Target, an HxlR family transcriptional regulator from Rhodobacterales: MTTEHRSPCPISSFLDLWGDRWTLIIIRDMLVGKRRFSDLEAGNEHVPPSILADRMKKLIALGVAERVQYQDKPPRYEYHLTAKGTALRPVLIAMGDWSEEHLPDRWHTPDWFRAGRHAPGRD

Starting antibody Fv: VH: QVQLQQWGAGLLKPSETLSLTCAVYGGSSDWVIDSWIRQPPGKGLEWIGEIVNGEVTNYNPSLKSRVTMSVDTSKNQFSLKVSSVTAADTAVYFCARLELEGEITLVWGKGTTVTVSS VL: QSVLTQPPSASGTPGQRVSISCSGSSSNIGADYVWWYQQLPGTAPKLLIFNKDKRPSGVPDRFSGSKSGTSASLAISGLRSEDEADYYCAAIDVSLRAWVFGTGTKVTVL

Computed backbone of the complex, before any changes:
């Protein structure tokens, strides 16, 4: 019921999917190299676990993320962005650039993030 | 057609530890949130905590220092312990299972009445 | 203490529409999901509305939910005697990192 778009405007359509406080933050952290639910939950904005579970289900249903078993004994899972999901990196860089220019005391986007790499120590 | 059965001791003295268990039957989702909620007599609902995907716990801050939840995935059971109980912990305690995959389903247990006496 | 406020009671006659408000803040209703529960006397609550306006299977379409800003509303159209129950809103409060329940509304069918 939330999949209908208010108009065919691409910006409006994007916000219909990603315009909440959490979904792009979760994608940011996955682009940083976080893959496990507990790492994502422990991010800077402290997303509540129930919200993280719901948003991850949404990302998987939209083909933006996938669940991957990485260990058999015991079975353990990670969450990876798909190519569709990683295509959001330039959008997040643009959001960060605007914020750094127009808001006080924002962090700089790291060179490794702009280059499409994970944070140091996560790869 | 998820079903929950819950059990545990219903009469406690102050300072004892409340221990409740909830068994889940008929669930089919990998995406689950298992919760405990309580309701004092004649009052509203209070969320105690949750375990997300059997992995990540999150507790009500007002109870966090006294609460432990755990899961036994081989038995499809989850448990609640509340230490150092007082009369304020007298309530009906419900377990609940939310399954997020496919059609969302949320099932509550029937509740366990817990009375803390003097 | 609850951070979501509901009127303590609401009433109507069969066939009428009854609305129940739920007032919260930017850290809960304003930040994310609102859910609604029905609790018949002596029973466990059951899910009536999730994600502000969606009904699980088996919930009649005369129950509807909405939210605007920091407030949410549950409406019961075509009120029936079996709707006499307590109704609770719920939301995640992102500051507390916890689910919070509303104060509850007793609906009476006259």
């Amino acid at each position: 019921m939330t999949t209908e778009h208010r108009s065919p405007c691409p910006i409006s359509s994007f916000l219909d999917l990603w315009g909440d406080r959490w979904t792009l933050i979760i994608i940011r952290d996955m682009l940083v190299g976080k893959r496990r639910f507990s790492d994502l939950e422990a991010g800077n904005e402290h997303v509540p676990p129930s919200i993280l579970a719901d948003r991850m289900k949404k990302l998987i249903a939209l083909g933006v993320a996938e669940r991957v078993q990485y260990q058999d004994k015991p079975p353990r899972y990670e969450y990876h962005l798909t190519a569709k999901g990683t295509a959001l990196r330039p959008v997040l860089i643009a959001m960060g650039d605007w914020s750094e220019e127009h808001l006080p005391d924002r962090w700089h986007t790291p060179d490794w993030f702009r280059a499409g790499r994970h944070a140091p120590g996560r790869d | 057609q998820v079903q929950l059965q819950q059990w545990g001791a219903g009469l406690l003295k102050p300072s004892e530890t409340l221990s409740l268990t909830c068994a889940v039957y008929g669930g089919s989702s990998d995406w689950v949130i298992d919760s405990w909620i309580r309701q004092p007599p004649g009052k509203g609902l209070e969320w105690i905590g949750e375990i997300v995907n059997g992995e990540v716990t999150n507790y009500n801050p007002s109870l966090k220092s006294r609460v432990t939840m755990s899961v036994d995935t081989s038995k499809n059971q989850f448990s609640l312990k509340v230490s150092s109980v007082t009369a304020a912990d007298t309530a009906v305690y419900f377990c609940a299972r939310l399954e997020l995959e496919g059609e969302i389903t949320l099932v509550w247990g029937k509740g366990t009445t817990v009375t803390v006496s003097s | 203490q609850s951070v979501l406020t509901q009127p303590p009671s609401a009433s109507g006659t069969p066939g009428q529409r009854v609305s129940i408000s739920c007032s919260g803040s930017s850290s809960n209703i304003g930040a994310d999901y609102v859910w609604w529960y029905q609790q018949l006397p002596g029973t466990a609550p059951k899910l009536l509305i999730f994600n502000k306006d969606k009904r699980p299977s088996g919930v009649p379409d005369r129950f509807s939910g909405s939210k605007s800003g920091t407030s949410a509303s549950l409406a019961i159209s075509g009120l029936r005697s079996e709707d006499e129950a307590d109704y609770y809103c719920a939301a995640i409060d992102v500051s507390l990192r916890a689910w919070v329940f509303g104060t509850g509304t007793k609906v009476t069918v006259l």

The site centers on the target helix that carries P49 to I60, together with nearby helix, loop and strand residues. Initially, VH covers F37, P49, S50 and A53 and forms a salt bridge with R67, while VL meets W22, P48 and I51 and pairs with E41 and R55. Binder residues are marked VH or VL, and unmarked residues belong to the target. Numbering is sequential along each chain. All structures and binding outcomes are computed predictions, not assay results.

## Round 1: VL D32->P

Compared with the starting design, which is the first reference, the binder carrying VL D32->P shows a loss of predicted affinity. This CDR-L1 aspartate rests against I51 and forms a salt bridge with R55. Proline cannot pair with arginine and may also distort the loop, although the variant cannot be placed reliably enough to confirm either explanation. The aspartate stays.

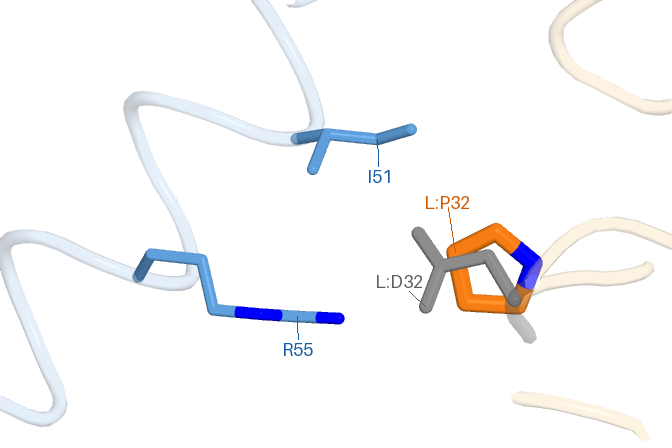
VL D32->P beside target I51 and R55, with the old side chain gray, the new one orange and target residues blue. In every panel, a dashed line is a polar contact in that particular model; only those that persist from model to model count as bonds in the text.

## Round 2: VL K54->N

When VL K54->N is introduced, the modelled complex is about as tight as the reference. Neither residue at this CDR-L2 position keeps contact with the target, so removing the positive charge appears to cost nothing. The mutation is not carried forward.

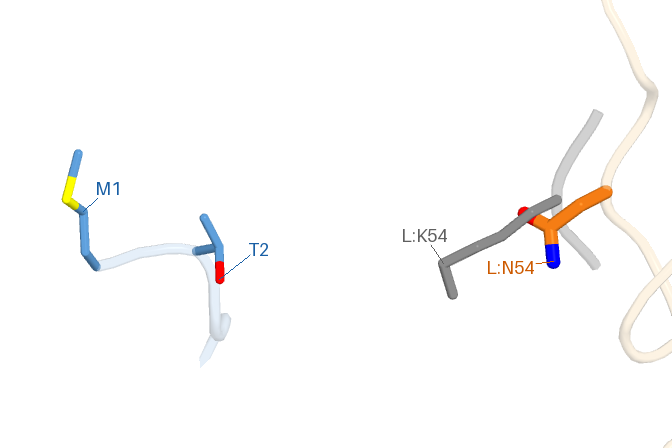
VL K54->N with target M1 and T2.

## Round 3: VL D53->Y

VL D53->Y can be regarded as neutral for predicted binding. A small acid becomes a large aromatic residue, but neither engages the target consistently from this part of CDR-L2. The reference is unchanged.

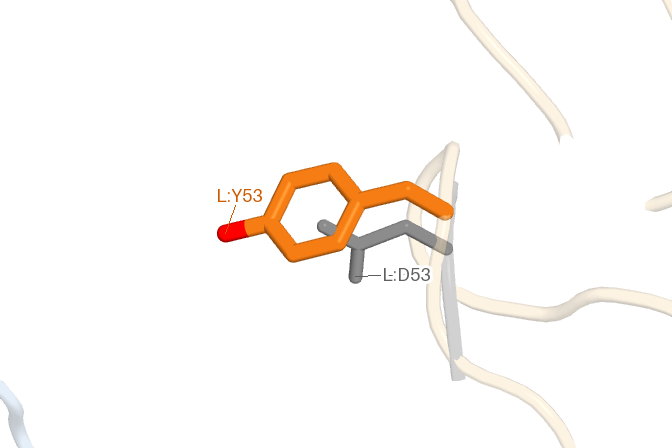
VL D53->Y, with no target residue near enough to draw.

## Round 4: VL N51->D

The computed effect of VL N51->D on binding is favorable. The CDR-L2 asparagine has no lasting partner, whereas aspartate forms a salt bridge with K58 on the central helix. Adding an ion pair plausibly outweighs the repulsion from nearby D54. Elsewhere, VH D30 gains packing and a hydrogen bond with Y77, and VH W31 exchanges contact with A53 for R67. This variant becomes the reference.

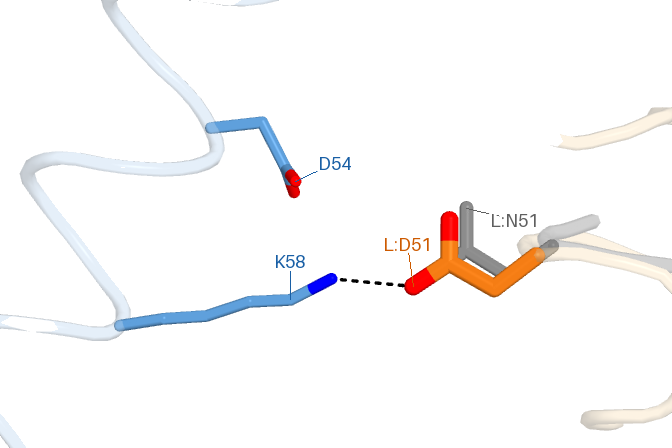
VL N51->D with target D54 and K58.

## Round 5: VH W31->M

VH W31->M is predicted to favor complex formation. In CDR-H1, tryptophan lies against M56, K57, I60 and R67. Methionine keeps M56 and K57 and reaches Y79, while VH D30 switches its hydrogen bond from Y77 to Y79. A flexible nonpolar chain may fit between helix and strand more easily than a rigid indole. The mutation joins VL N51->D in the reference.

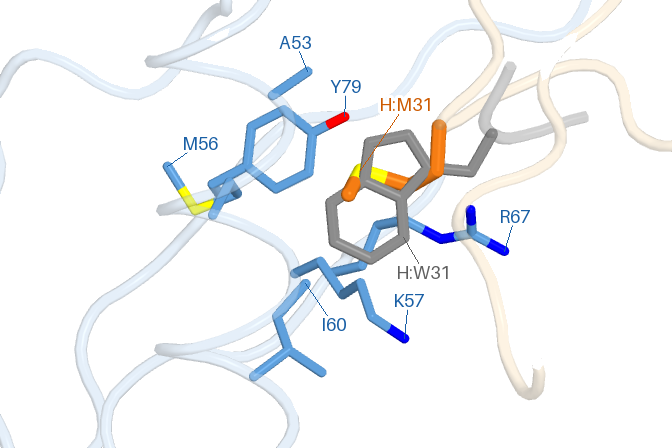
VH W31->M with target A53, M56, K57, I60, R67 and Y79.

## Round 6: VH S29->D

In the VH S29->D variant, predicted recognition of the target is essentially unchanged. The CDR-H1 serine touches P75 and hydrogen bonds to Y77. Aspartate lies against both without that bond, and the backbone hydrogen bond from VH L100 to K57 also disappears. The added packing may offset these losses. Serine is retained.

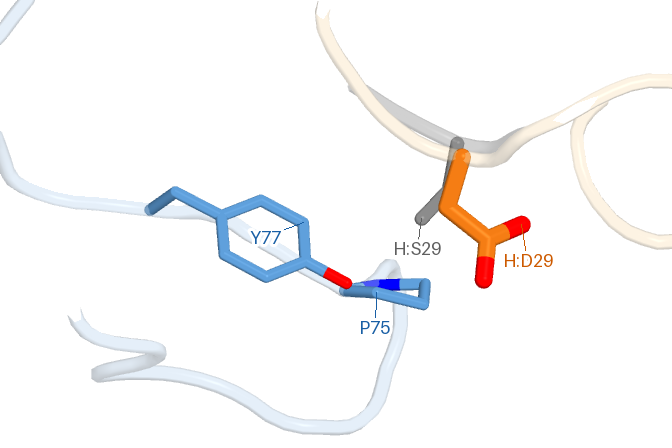
VH S29->D with target P75 and Y77.

## Round 7: VL I92->V

Relative to the reference, the binder carrying VL I92->V shows no clear change in computed affinity. The shorter CDR-L3 side chain still covers P48 and I51 but no longer reaches S50. VH E50 loses its hydrogen bond to S50, and VL R97 its packing against H46. Preserving the nonpolar contact with P48 and I51 seems sufficient. The reference keeps isoleucine.

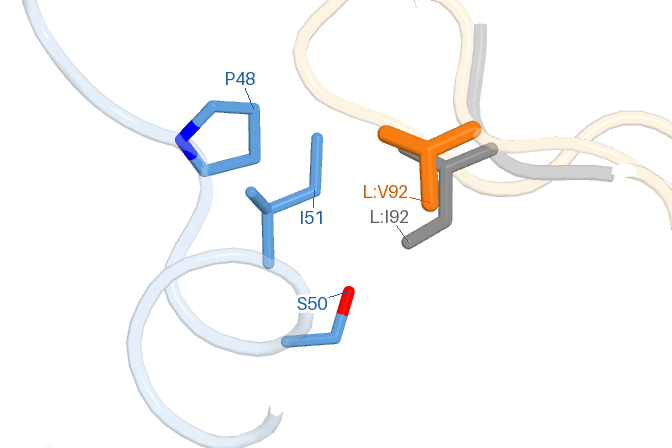
VL I92->V with target P48, S50 and I51.

## Round 8: VH G102->Y

With VH G102->Y introduced, the modelled complex is weaker. The CDR-H3 glycine makes a backbone hydrogen bond to K57, whereas tyrosine finds no stable contact and the binder shifts on the target. VH D30 loses Y77 and Y79, and VH M31 loses K57. New contacts with R67, A53 and P49 apparently do not compensate. The loop may need the small size or backbone freedom of glycine, which is kept.

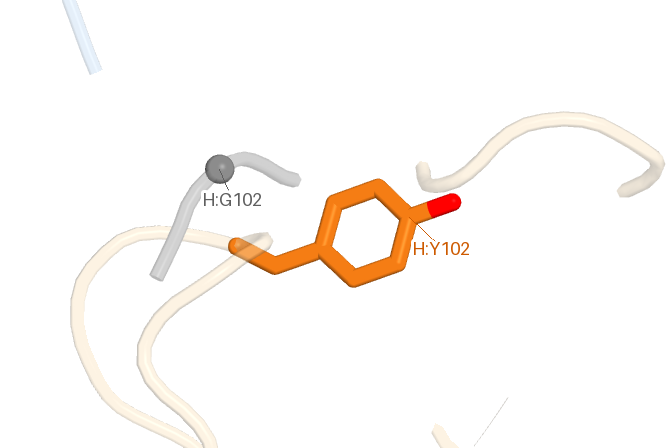
VH G102->Y, with the old binder laid onto the new pose and no target residue near enough to draw.

## Round 9: VL V94->T

VL V94->T is expected to leave complex formation unaffected. Valine and threonine have similar branched shapes, and both lean on the target loop residue W22 from CDR-L3. The added hydroxyl finds no hydrogen bond with the target. The reference stands.

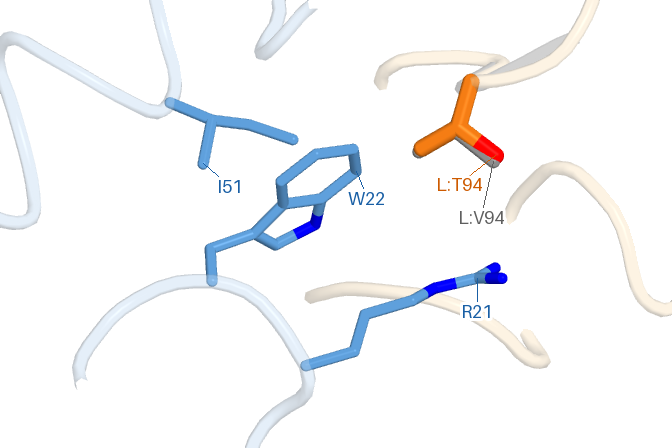
VL V94->T with target R21, W22 and I51.

## Round 10: VH N53->F

The predicted effect of VH N53->F on binding is favorable. The CDR-H2 asparagine offers a hydrogen bond to Y79, while phenylalanine nestles against F37, A53 and Y79. Burying this largely aromatic patch is probably worth more than the polar bond.

Neighboring contacts also adjust. VH D30 returns its hydrogen bond from Y79 to Y77, and VH M31 leaves Y79 for I60 and R67. Farther away, VL R97 loses its packing against H46. The mutation is added to the reference.

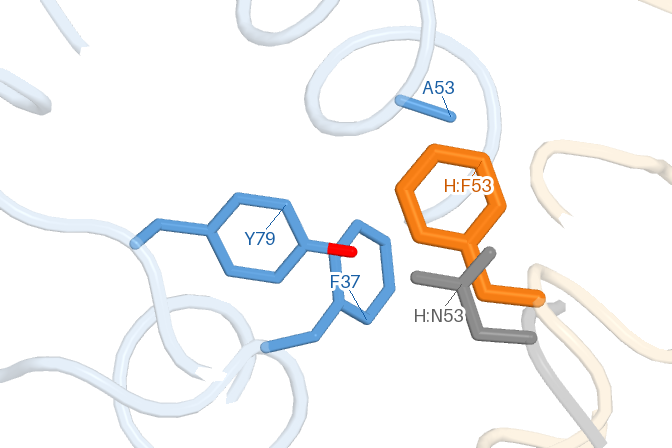
VH N53->F with target F37, A53 and Y79.

## Round 11: VL W99->T

VL W99->T likely leaves complex formation unaffected, according to the prediction. Despite its size, this CDR-L3 tryptophan only grazes S50. Threonine makes no persistent contact, and the hydrogen bond between VH E50 and S50 is lost, again without evident cost. The mutation is not adopted.

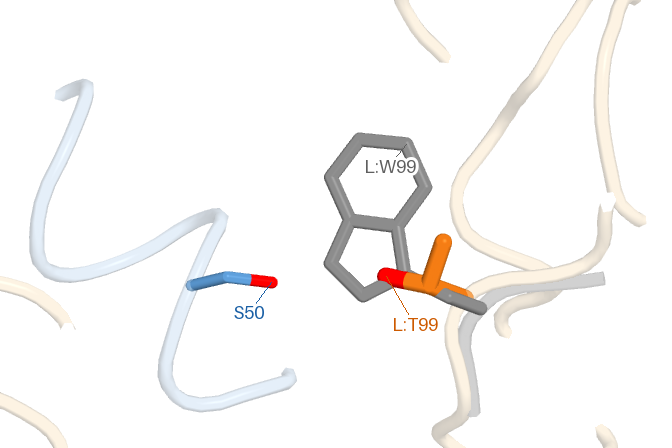
VL W99->T with target S50.

## Round 12: VH M31->D

In the VH M31->D variant, computed recognition of the target is poorer. Methionine touches K57, I60 and R67. Aspartate forms salt bridges with both basic residues but gives up I60. Meanwhile, VH E101 loses its own salt bridge to R67, and VH F53 gains contact with K57. The new charge may partly displace an existing ion pair while paying to shed water and sacrificing nonpolar packing. Methionine stays.

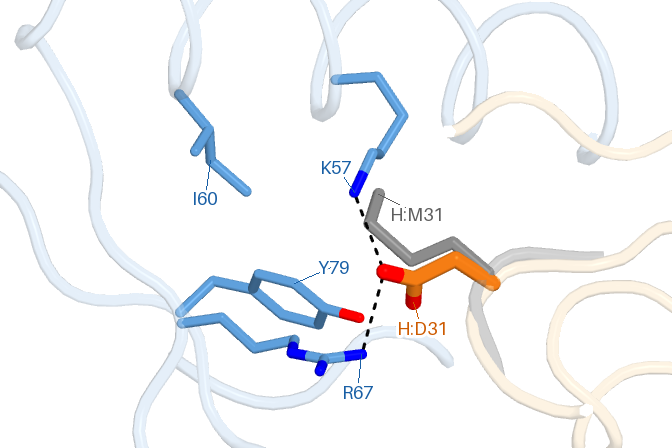
VH M31->D with target K57, I60, R67 and Y79.

## Round 13: VL D51->K

Against the reference, the binder carrying VL D51->K shows about the same predicted affinity. Aspartate pairs with K58 while sitting close to D54, whereas lysine lies against D54 and pairs with it instead. VH G102 also gains a backbone hydrogen bond to K57, and VL W99 gains packing against S50. Because the helix presents opposite charges one turn apart, either charge on the binder can apparently find a partner. The reference keeps aspartate.

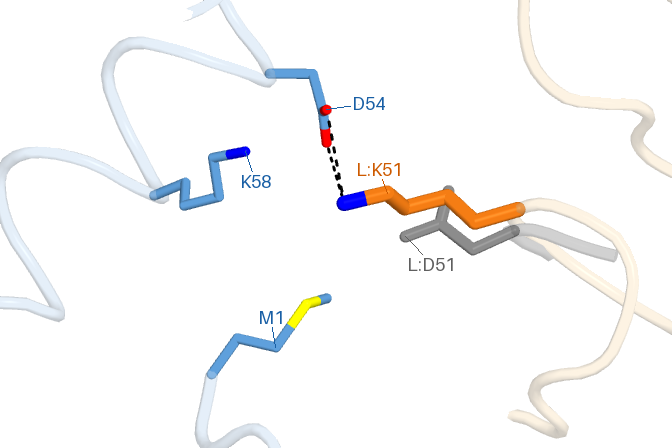
VL D51->K with target M1, D54 and K58.

## Round 14: VH L100->I

When VH L100->I is introduced, the modelled complex is about as tight as before. Both isomers cover A53 and K57 from CDR-H3. Isoleucine adds a backbone hydrogen bond to K57, but VH E101 loses its salt bridge with R67, and these changes may cancel. Leucine is retained.

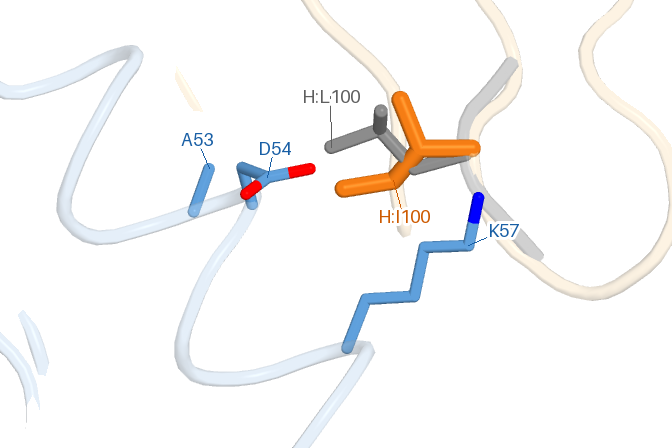
VH L100->I with target A53, D54 and K57.

## Final design and target preferences

The best design combines VL N51->D, VH W31->M and VH N53->F. It is predicted to bind far better than the start, and its interface is modelled with confidence.

Final sequence: VH: QVQLQQWGAGLLKPSETLSLTCAVYGGSSDMVIDSWIRQPPGKGLEWIGEIVFGEVTNYNPSLKSRVTMSVDTSKNQFSLKVSSVTAADTAVYFCARLELEGEITLVWGKGTTVTVSS VL: QSVLTQPPSASGTPGQRVSISCSGSSSNIGADYVWWYQQLPGTAPKLLIFDKDKRPSGVPDRFSGSKSGTSASLAISGLRSEDEADYYCAAIDVSLRAWVFGTGTKVTVL

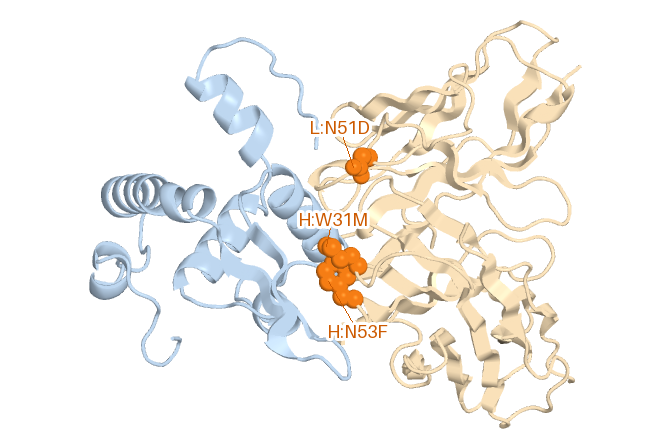
The final complex, with the target pale blue, the binder pale orange and the side chains that differ from the start as orange spheres.

The predictions favor nonpolar packing where the central helix meets its neighbors: an aromatic ring at VH 53 against F37, A53 and Y79, and a flexible hydrophobic chain at VH 31 against K57, I60 and R67. Branched side chains at VH 100, VL 92 and VL 94 extend this surface and tolerate conservative replacement. VH V52 and VH V56 cover F37 and P49, and VL R97 pairs with E41, although these positions are untested.

Among polar contacts, the predictions favor keeping VL D32 opposite R55 and placing a charged residue, either aspartate or lysine, at VL 51 beside D54 and K58. They disfavor proline at VL 32, a bulky tyrosine in place of VH G102, and both tryptophan and aspartate relative to methionine at VH 31, even though aspartate forms salt bridges there.